# Designing a minibinder for a bS18 acetyltransferase

The target is [ribosomal protein bS18]-alanine N-acetyltransferase from an Acidobacteriota bacterium.

Target sequence: MNGPGDSIVVERVSQPDPDDLAAIVALEADSFTNPWTPEALTTMLRSDITHLYVVRKQEHEIVGFCACWLIETELHINTLAVSSRYRRQGIATRLVRFVLEATGADKATLEVRRSNLAAIDLYEKLGFQATAVRERYYRNPDDDGLILWLNP

Starting binder sequence: SEEETEEEREEKLKKLLEESQEEGKKLAKEARKKGLSQKELEKKLAKFLKKLFGETNILKRYLVNVHIEAMEEWLNQ

Predicted complex (target, then binder):
């Protein structure tokens, strides 16, 4: 289906090579005020329940990623980021839809800062609903966390 | 109450995280003692993680550590 010159591909990565891992770490750090540390990301990626999906441009450059847990048919999106250079092009939507289809998950959940209106809009358009507020769940800076569910 | 001090909240979360880490390791030790397979342990740990996520305010990044520390306990026996 995709031919030469297609710009964006989403794929699962079982073991990111060092360059891919560095790109993922950089995207996380650039995207969040209190990012997952490189150590926390590498620790998560060693777990058998962790699935890693990347968005590649021109089959090389990672421009987005999703690290998630699949527990039976329940998907936990632990972190998801798209490069600031490529935002507002529907890449995050394509990534989430791809992950849901690829995992076969029948429900999904994530946590998001209450102040992150853009992410909340994105997930609500995908059918997620806020089900709980966790007061001061986040630090650096302090913020409440919204717990969002798809098909709770 | 909603008037809980910052110090009180941080202490409760620290204690809860420590208890969760110890419980995860205990599950790994008990699984080995009972002769369970790694897959059977992983299923128990997955259930435990879902419970912690649903019932506590522990950040997901720390729940990742709970899981990994339990698996390391299992692998190092």
């Amino acid at each position: 289906m995709n031919g030469p010159g297609d710009s964006i591909v989403v794929e699962r990565v079982s073991q990111p090579d060092p360059d891919d891992l560095a790109a993922i770490v950089a995207l996380e750090a650039d995207s969040f005020t209190n990012p997952w540390t490189p150590e926390a990301l590498t620790t998560m990626l060693r777990s058998d329940i962790t699935h890693l999906y990347v968005v590649r441009k021109q089959e090389h450059e990672i421009v987005g990623f999703c690290a998630c847990w699949l527990i039976e048919t329940e998907l936990h999106i632990n972190t998801l980021a798209v490069s600031s250079r490529y935002r507002r092009q529907g890449i995050a939507t394509r990534l989430v839809r791809f992950v849901l289809e690829a995992t076969g998950a029948d429900k999904a959940t994530l946590e998001v800062r209450r102040s992150n209106l853009a992410a909340i809009d994105l997930y609500e358009k995908l059918g997620f609903q806020a089900t709980a507020v966790r007061e001061r769940y986040y630090r650096n800076p302090d913020d409440d966390g919204l717990i969002l569910w798809l098909n709770p | 109450s909603e008037e809980e001090t910052e110090e009180e909240r941080e202490e409760k979360l620290k204690k809860l995280l420590e208890e969760s880490q110890e419980e995860g390791k205990k599950l790994a030790k008990e699984a080995r003692k009972k002769g369970l397979s790694q897959k059977e342990l992983e299923k128990k740990l997955a259930k435990f993680l879902k419970k912690l996520f649903g019932e506590t305010n522990i950040l997901k990044r720390y729940l990742v550590n709970v899981h990994i520390e339990a698996m390391e306990e299992w692998l190092n026996q």

Every structure and every effect on binding described here comes from computation, with no experimental measurement behind it.

## 1. R9W and K60Y

Problem: Binder R9, in helix 1, packs against target R136 and hydrogen-bonds to the E135 backbone. Binder K60, in helix 3, forms a salt bridge with target E111 and hydrogen bonds with H76 and N78. What happens when both become aromatic?

Solution: Computed binding drops sharply, and the model cannot place the binder reliably. Tyrosine may be a poor substitute for lysine's charged tip, but the two mutations cannot be judged separately.

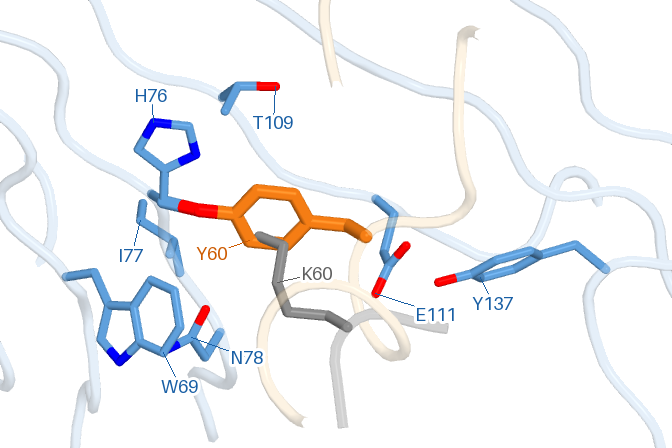
K60Y near target H76, N78 and E111, with the old side chain gray, the new one orange and target residues blue. The close-ups each come from a single predicted structure, whose polar contacts are dashed; only those that persist from model to model count as bonds in the text.

## 2. F53K

Problem: Binder F53, in helix 2, rests against target H76, T109, E111 and I147. How does lysine fare there?

Solution: This candidate is far less likely to bind, by the model, and has no dependable pose. Although acidic E111 is nearby, the patch probably needs a broad nonpolar ring more than a positive charge.

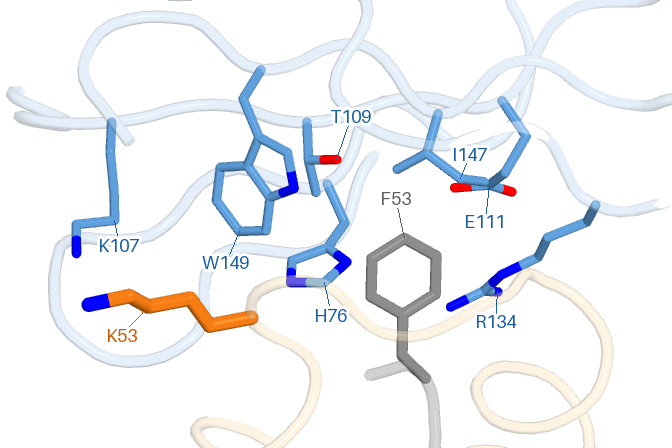
F53K, overlaid on the earlier pose, among target H76, T109, E111 and I147.

## 3. N57H and V64T

Problem: Binder loop residue N57 hydrogen-bonds to target R134, while V64 in helix 3 nestles among target W36, T43, M44 and W69. What do histidine and threonine do?

Solution: The pair ranks far worse. H57 touches R134 without the hydrogen bond, and T64 keeps only T43. Threonine is about the size of valine, so its hydroxyl may be unwelcome in this largely hydrophobic patch, though either mutation could be responsible.

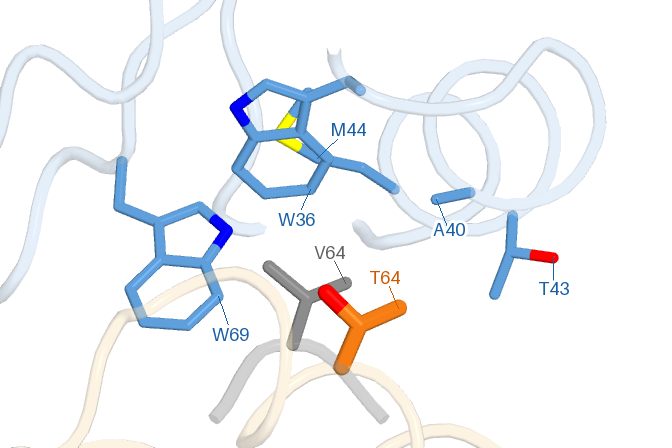
V64T beside target W36, T43, M44 and W69.

## 4. G54A

Problem: Binder G54, in helix 2, only grazes target R134. What does adding a methyl group do?

Solution: Computed binding goes up, and G54A is carried forward. Alanine still hardly reaches R134, so local contacts do not explain the gain. Elsewhere, binder I68 now packs against target R46, and binder E72 forms a salt bridge with it. Alanine favors helices more than glycine does and may steady the segment holding F53.

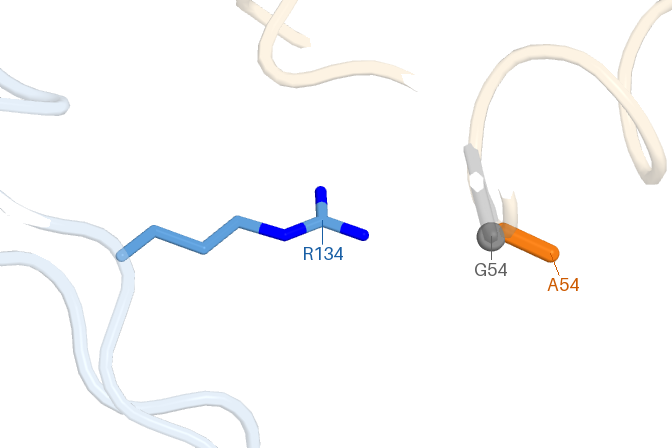
G54A next to target R134.

## 5. L59V and V64H

Problem: Binder loop residue L59 lies against target Y137 and Y138, and binder V64 against target W36, T43, M44 and W69. What follows from shrinking the first and enlarging the second?

Solution: The mutations are predicted to diminish binding relative to the best design so far. V59 loses Y138, while H64 gains a hydrogen bond to the M44 backbone but loses W36. Reduced packing against aromatic rings at either site could account for the decline.

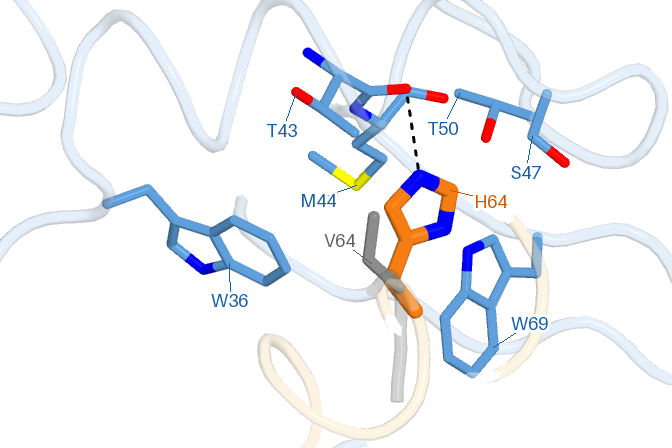
V64H among target W36, T43, M44 and W69.

## 6. K60R

Problem: Besides its polar links to target H76, N78 and E111, binder K60 leans on target W69. How does arginine compare?

Solution: It ranks worse. R60 preserves the salt bridge and hydrogen bonds, but packs against H76 in place of W69. Positive charge alone appears insufficient: lysine's compact tip probably fits better than a wide guanidinium group.

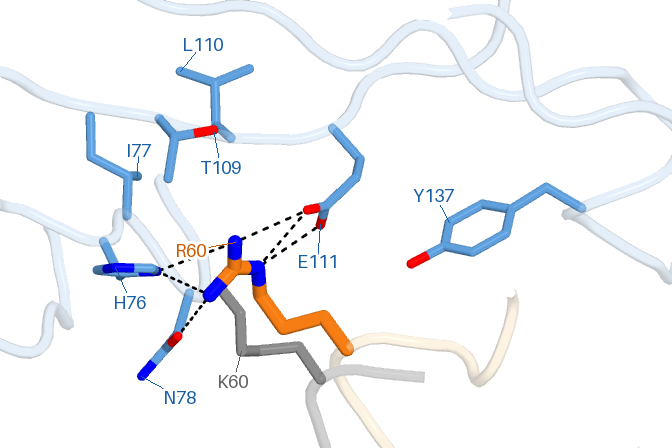
K60R near target H76, N78, E111 and Y137.

## 7. E10D and K60Q

Problem: Binder E10, in helix 1, forms a salt bridge with target R139, as binder K60 does with target E111. What comes of a shorter acid and a neutral amide?

Solution: Computed binding goes down. The pose shifts, though D10 retains its salt bridge. Q60 still hydrogen-bonds to target H76 and N78 but has no charge to pair with E111. That loss is the likelier cause, although this candidate does not isolate it.

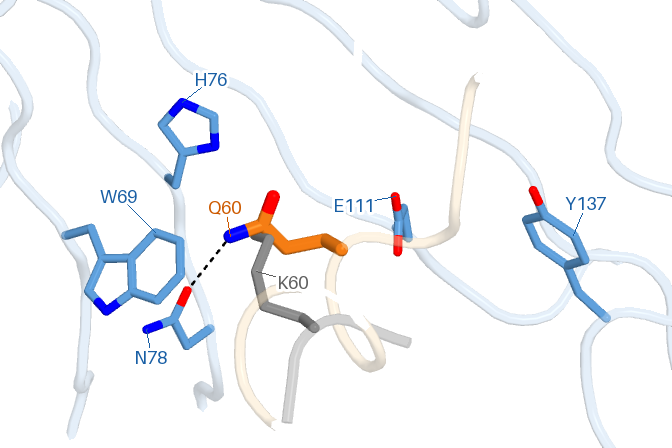
K60Q beside target H76, N78 and E111.

## 8. E42L and K43T

Problem: In binder helix 2, E42 sits against the like-charged target D48, and K43 has no consistent partner. What is the effect of removing both charges?

Solution: Predicted binding is essentially unchanged, and neither mutation is kept. L42 still touches D48, and T43 makes no lasting contact. Any relief from repulsion may be offset by placing a hydrophobic group beside an acid.

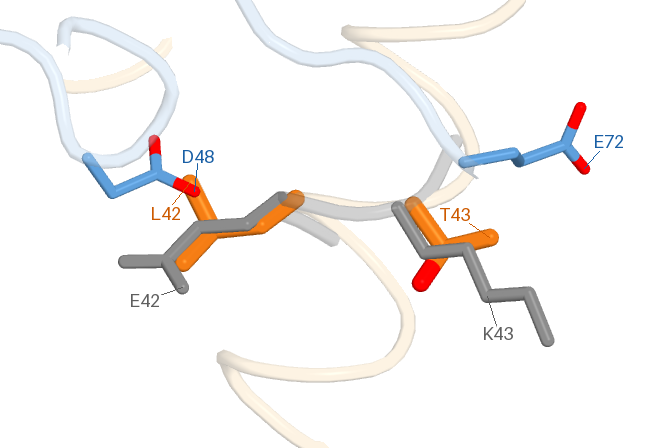
E42L and K43T with target D48 and E72.

## 9. N57Y and I68Y

Problem: Binder N57 hydrogen-bonds to target R134, and binder I68, in helix 3, touches target T43, R46 and S47. How do two tyrosines fare?

Solution: The model finds this candidate less likely to bind. Y57 reaches target I147 but gives up the hydrogen bond, and Y68 loses S47. Binder F53 also loses target H76 and T109, suggesting that the added bulk disturbs its seating.

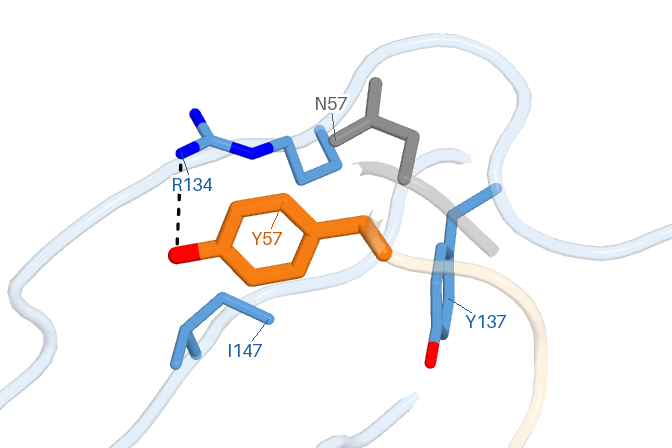
N57Y near target R134, Y137 and I147.

## 10. K60M

Problem: Binder K60 offers its amino group to target H76, N78 and E111. What happens with methionine, similarly slender but nonpolar?

Solution: Computed binding falls steeply. The pose shifts, and M60 lies against H76 and E111 with neither the salt bridge nor the side-chain hydrogen bonds. This single mutation supports the inference that the site needs a charged hydrogen-bond donor.

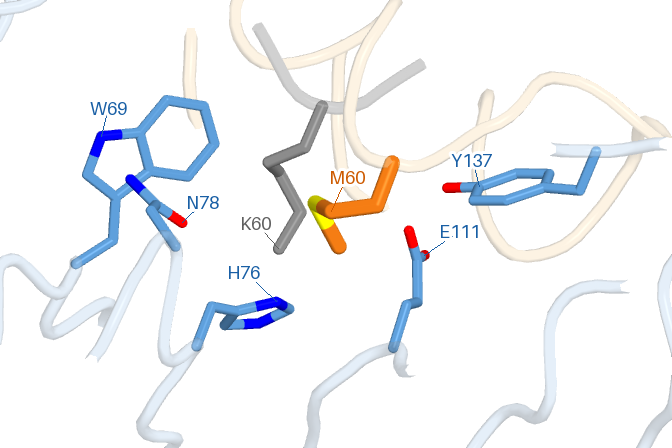
K60M among target W69, H76, N78 and E111.

## 11. I58L and M71L

Problem: Binder loop residue I58 just brushes target Y137, while M71 in helix 3 has no regular target contact. What does leucine do at both positions?

Solution: The pair is predicted to boost binding, and both join G54A in the best design so far. The L58 backbone hydrogen-bonds to Y137, and L71 packs against target T43 and S47. Binder Q38 and E42 gain hydrogen bonds to the target's R46 backbone and S47, respectively, although binder N57 loses its bond to R134. The binder seems to settle more snugly, but neither leucine can take sole credit.

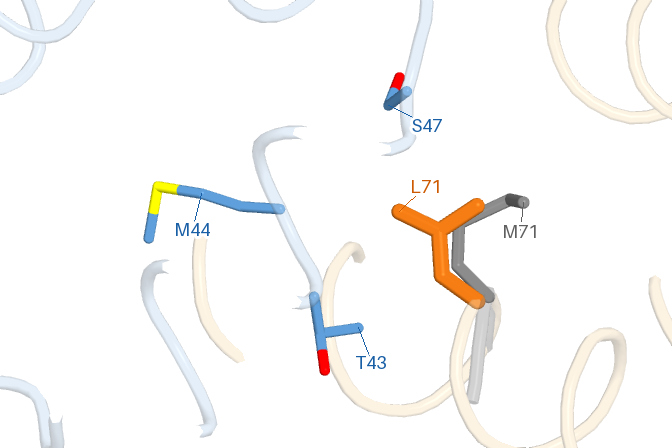
M71L beside target T43, M44 and S47, with the old binder overlaid on the new pose.

## 12. R61L

Problem: Binder R61, in helix 3, forms a salt bridge with target E28, lies against F32 and W36, and hydrogen-bonds to the N34 backbone. How does leucine compare?

Solution: It ranks far worse, and no reliable pose emerges. Leucine could suit the aromatic neighbors, but it lacks arginine's reach and polar tip, which probably secure this contact.

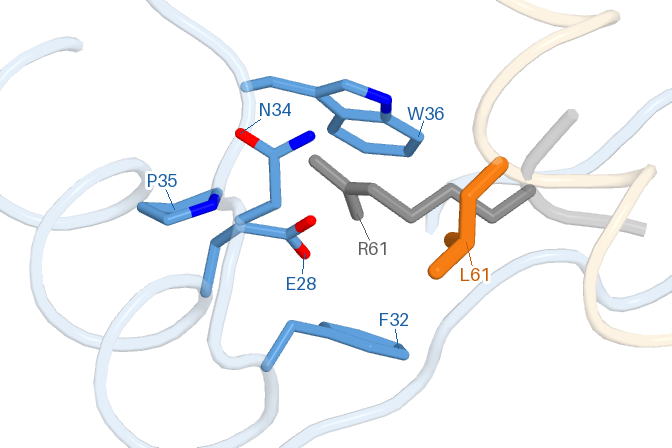
R61L, overlaid on the earlier pose, near target E28, F32, N34 and W36.

## 13. I68F

Problem: Binder I68 now sits against A40, T43 and M44 on a target helix. What does an aromatic ring do here?

Solution: Binding becomes less likely, by the model. F68 keeps T43 but trades A40 and M44 for R46, and the recently gained hydrogen bonds from binder Q38 and E42 disappear. The ring may be too bulky for isoleucine's niche, consistent with the earlier candidate containing I68Y.

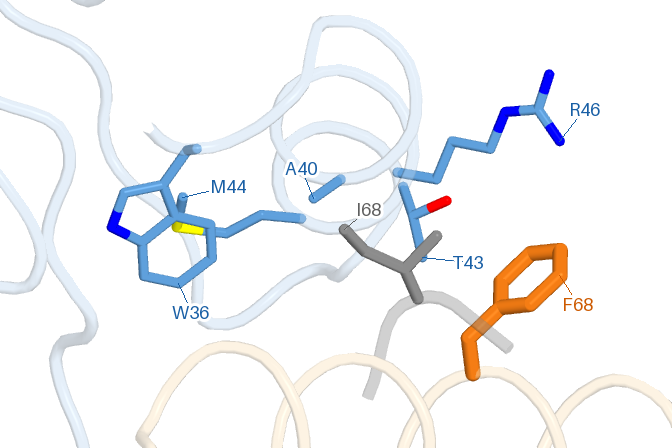
I68F with target A40, T43, M44 and R46.

## 14. L75F

Problem: Binder L75, near the end of helix 3, touches target R46. What does an aromatic ring do at this position?

Solution: This candidate ranks better, so L75F is kept. F75 also touches R46, while binder E72 loses contact with target T43. No new partner explains the gain, but a flat ring may offer arginine broader packing or a cation–π interaction.

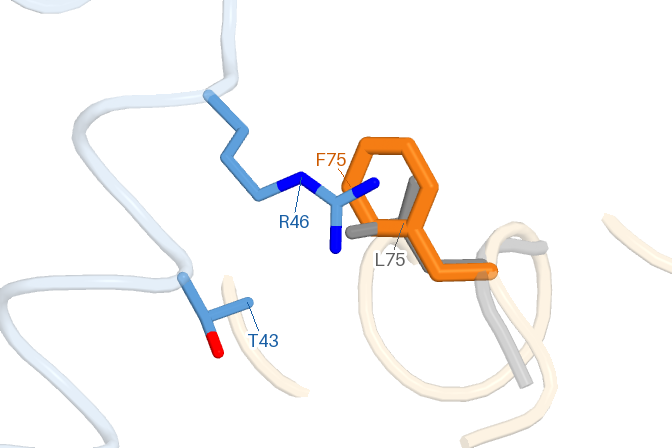
L75F beside target T43 and R46.

## 15. L49R

Problem: Binder L49, in helix 2, rests on target W69. How does arginine fare against this tryptophan?

Solution: The mutation is predicted to diminish binding greatly. R49 still touches W69, but binder A46 and K50 lose target I71, and K50 loses its salt bridge to target E74. A long, charged side chain in this hydrophobic spot probably unsettles its neighbors along the helix.

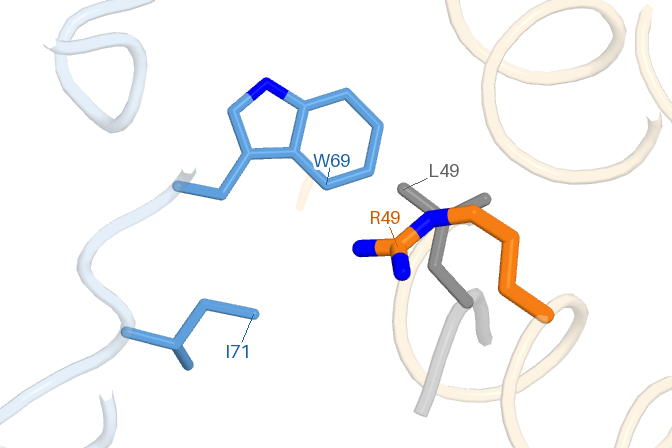
L49R near target W69 and I71.

## 16. R61V and I68L

Problem: Binder R61 engages target E28, F32, N34 and W36, and binder I68 meets target A40, T43 and M44. What results from valine and leucine?

Solution: Computed binding goes down by a wide margin. V61 has no steady partner, and binder N65 loses its hydrogen bond to W36, whereas L68 keeps isoleucine's contacts. Given the R61L result, losing arginine is the probable cause; the effect of I68L alone is unknown.

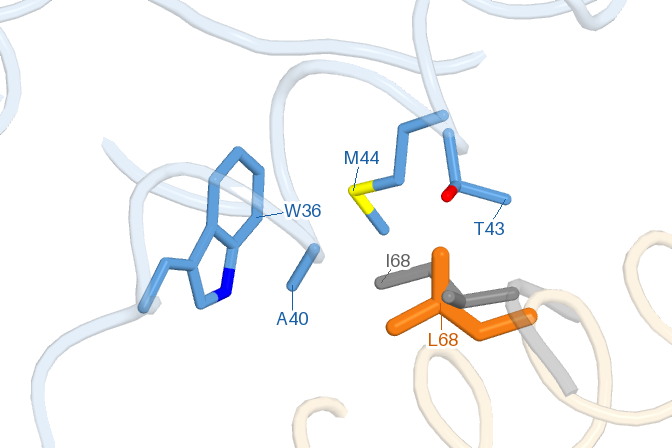
I68L among target W36, A40, T43 and M44.

## What this target wants from a binder

The best design overall is candidate 14, which carries G54A, I58L, M71L and L75F. It ranks far better than the start, and its interface is predicted with confidence.

Final binder sequence: SEEETEEEREEKLKKLLEESQEEGKKLAKEARKKGLSQKELEKKLAKFLKKLFAETNLLKRYLVNVHIEALEEWFNQ

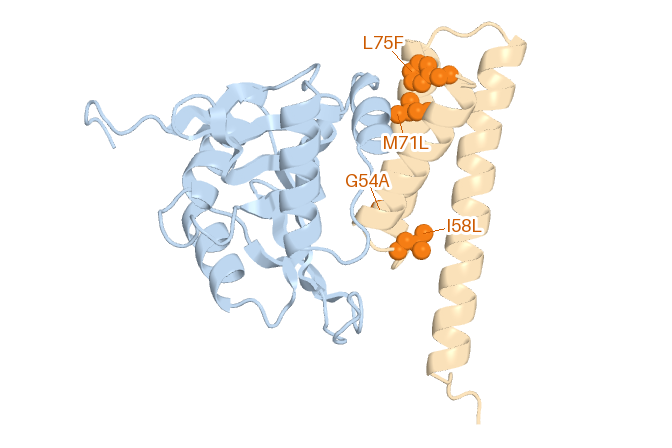
The final complex, with the target pale blue, the binder pale orange and side chains that differ from the start as orange spheres.

The predictions favor two positively charged anchors on the binder: lysine at 60 for target H76, N78 and E111, and arginine at 61 for target E28, F32, N34 and W36. Around them, they favor hydrophobic packing, with phenylalanine at 53, leucine at 49 and an aliphatic residue such as isoleucine at 68. Valine at 64 and leucine at 59 also seem worth keeping, though they were changed only in paired mutations.

The computed gains come from modest changes around this core: alanine at 54, leucines at 58 and 71 together, and phenylalanine at 75 facing target R46. The predictions argue against replacing K60, even with arginine, putting a short nonpolar residue at 61, or introducing positive charge at 49 or 53. They also disfavor aromatic bulk at 68 and, more tentatively, polar side chains at 64.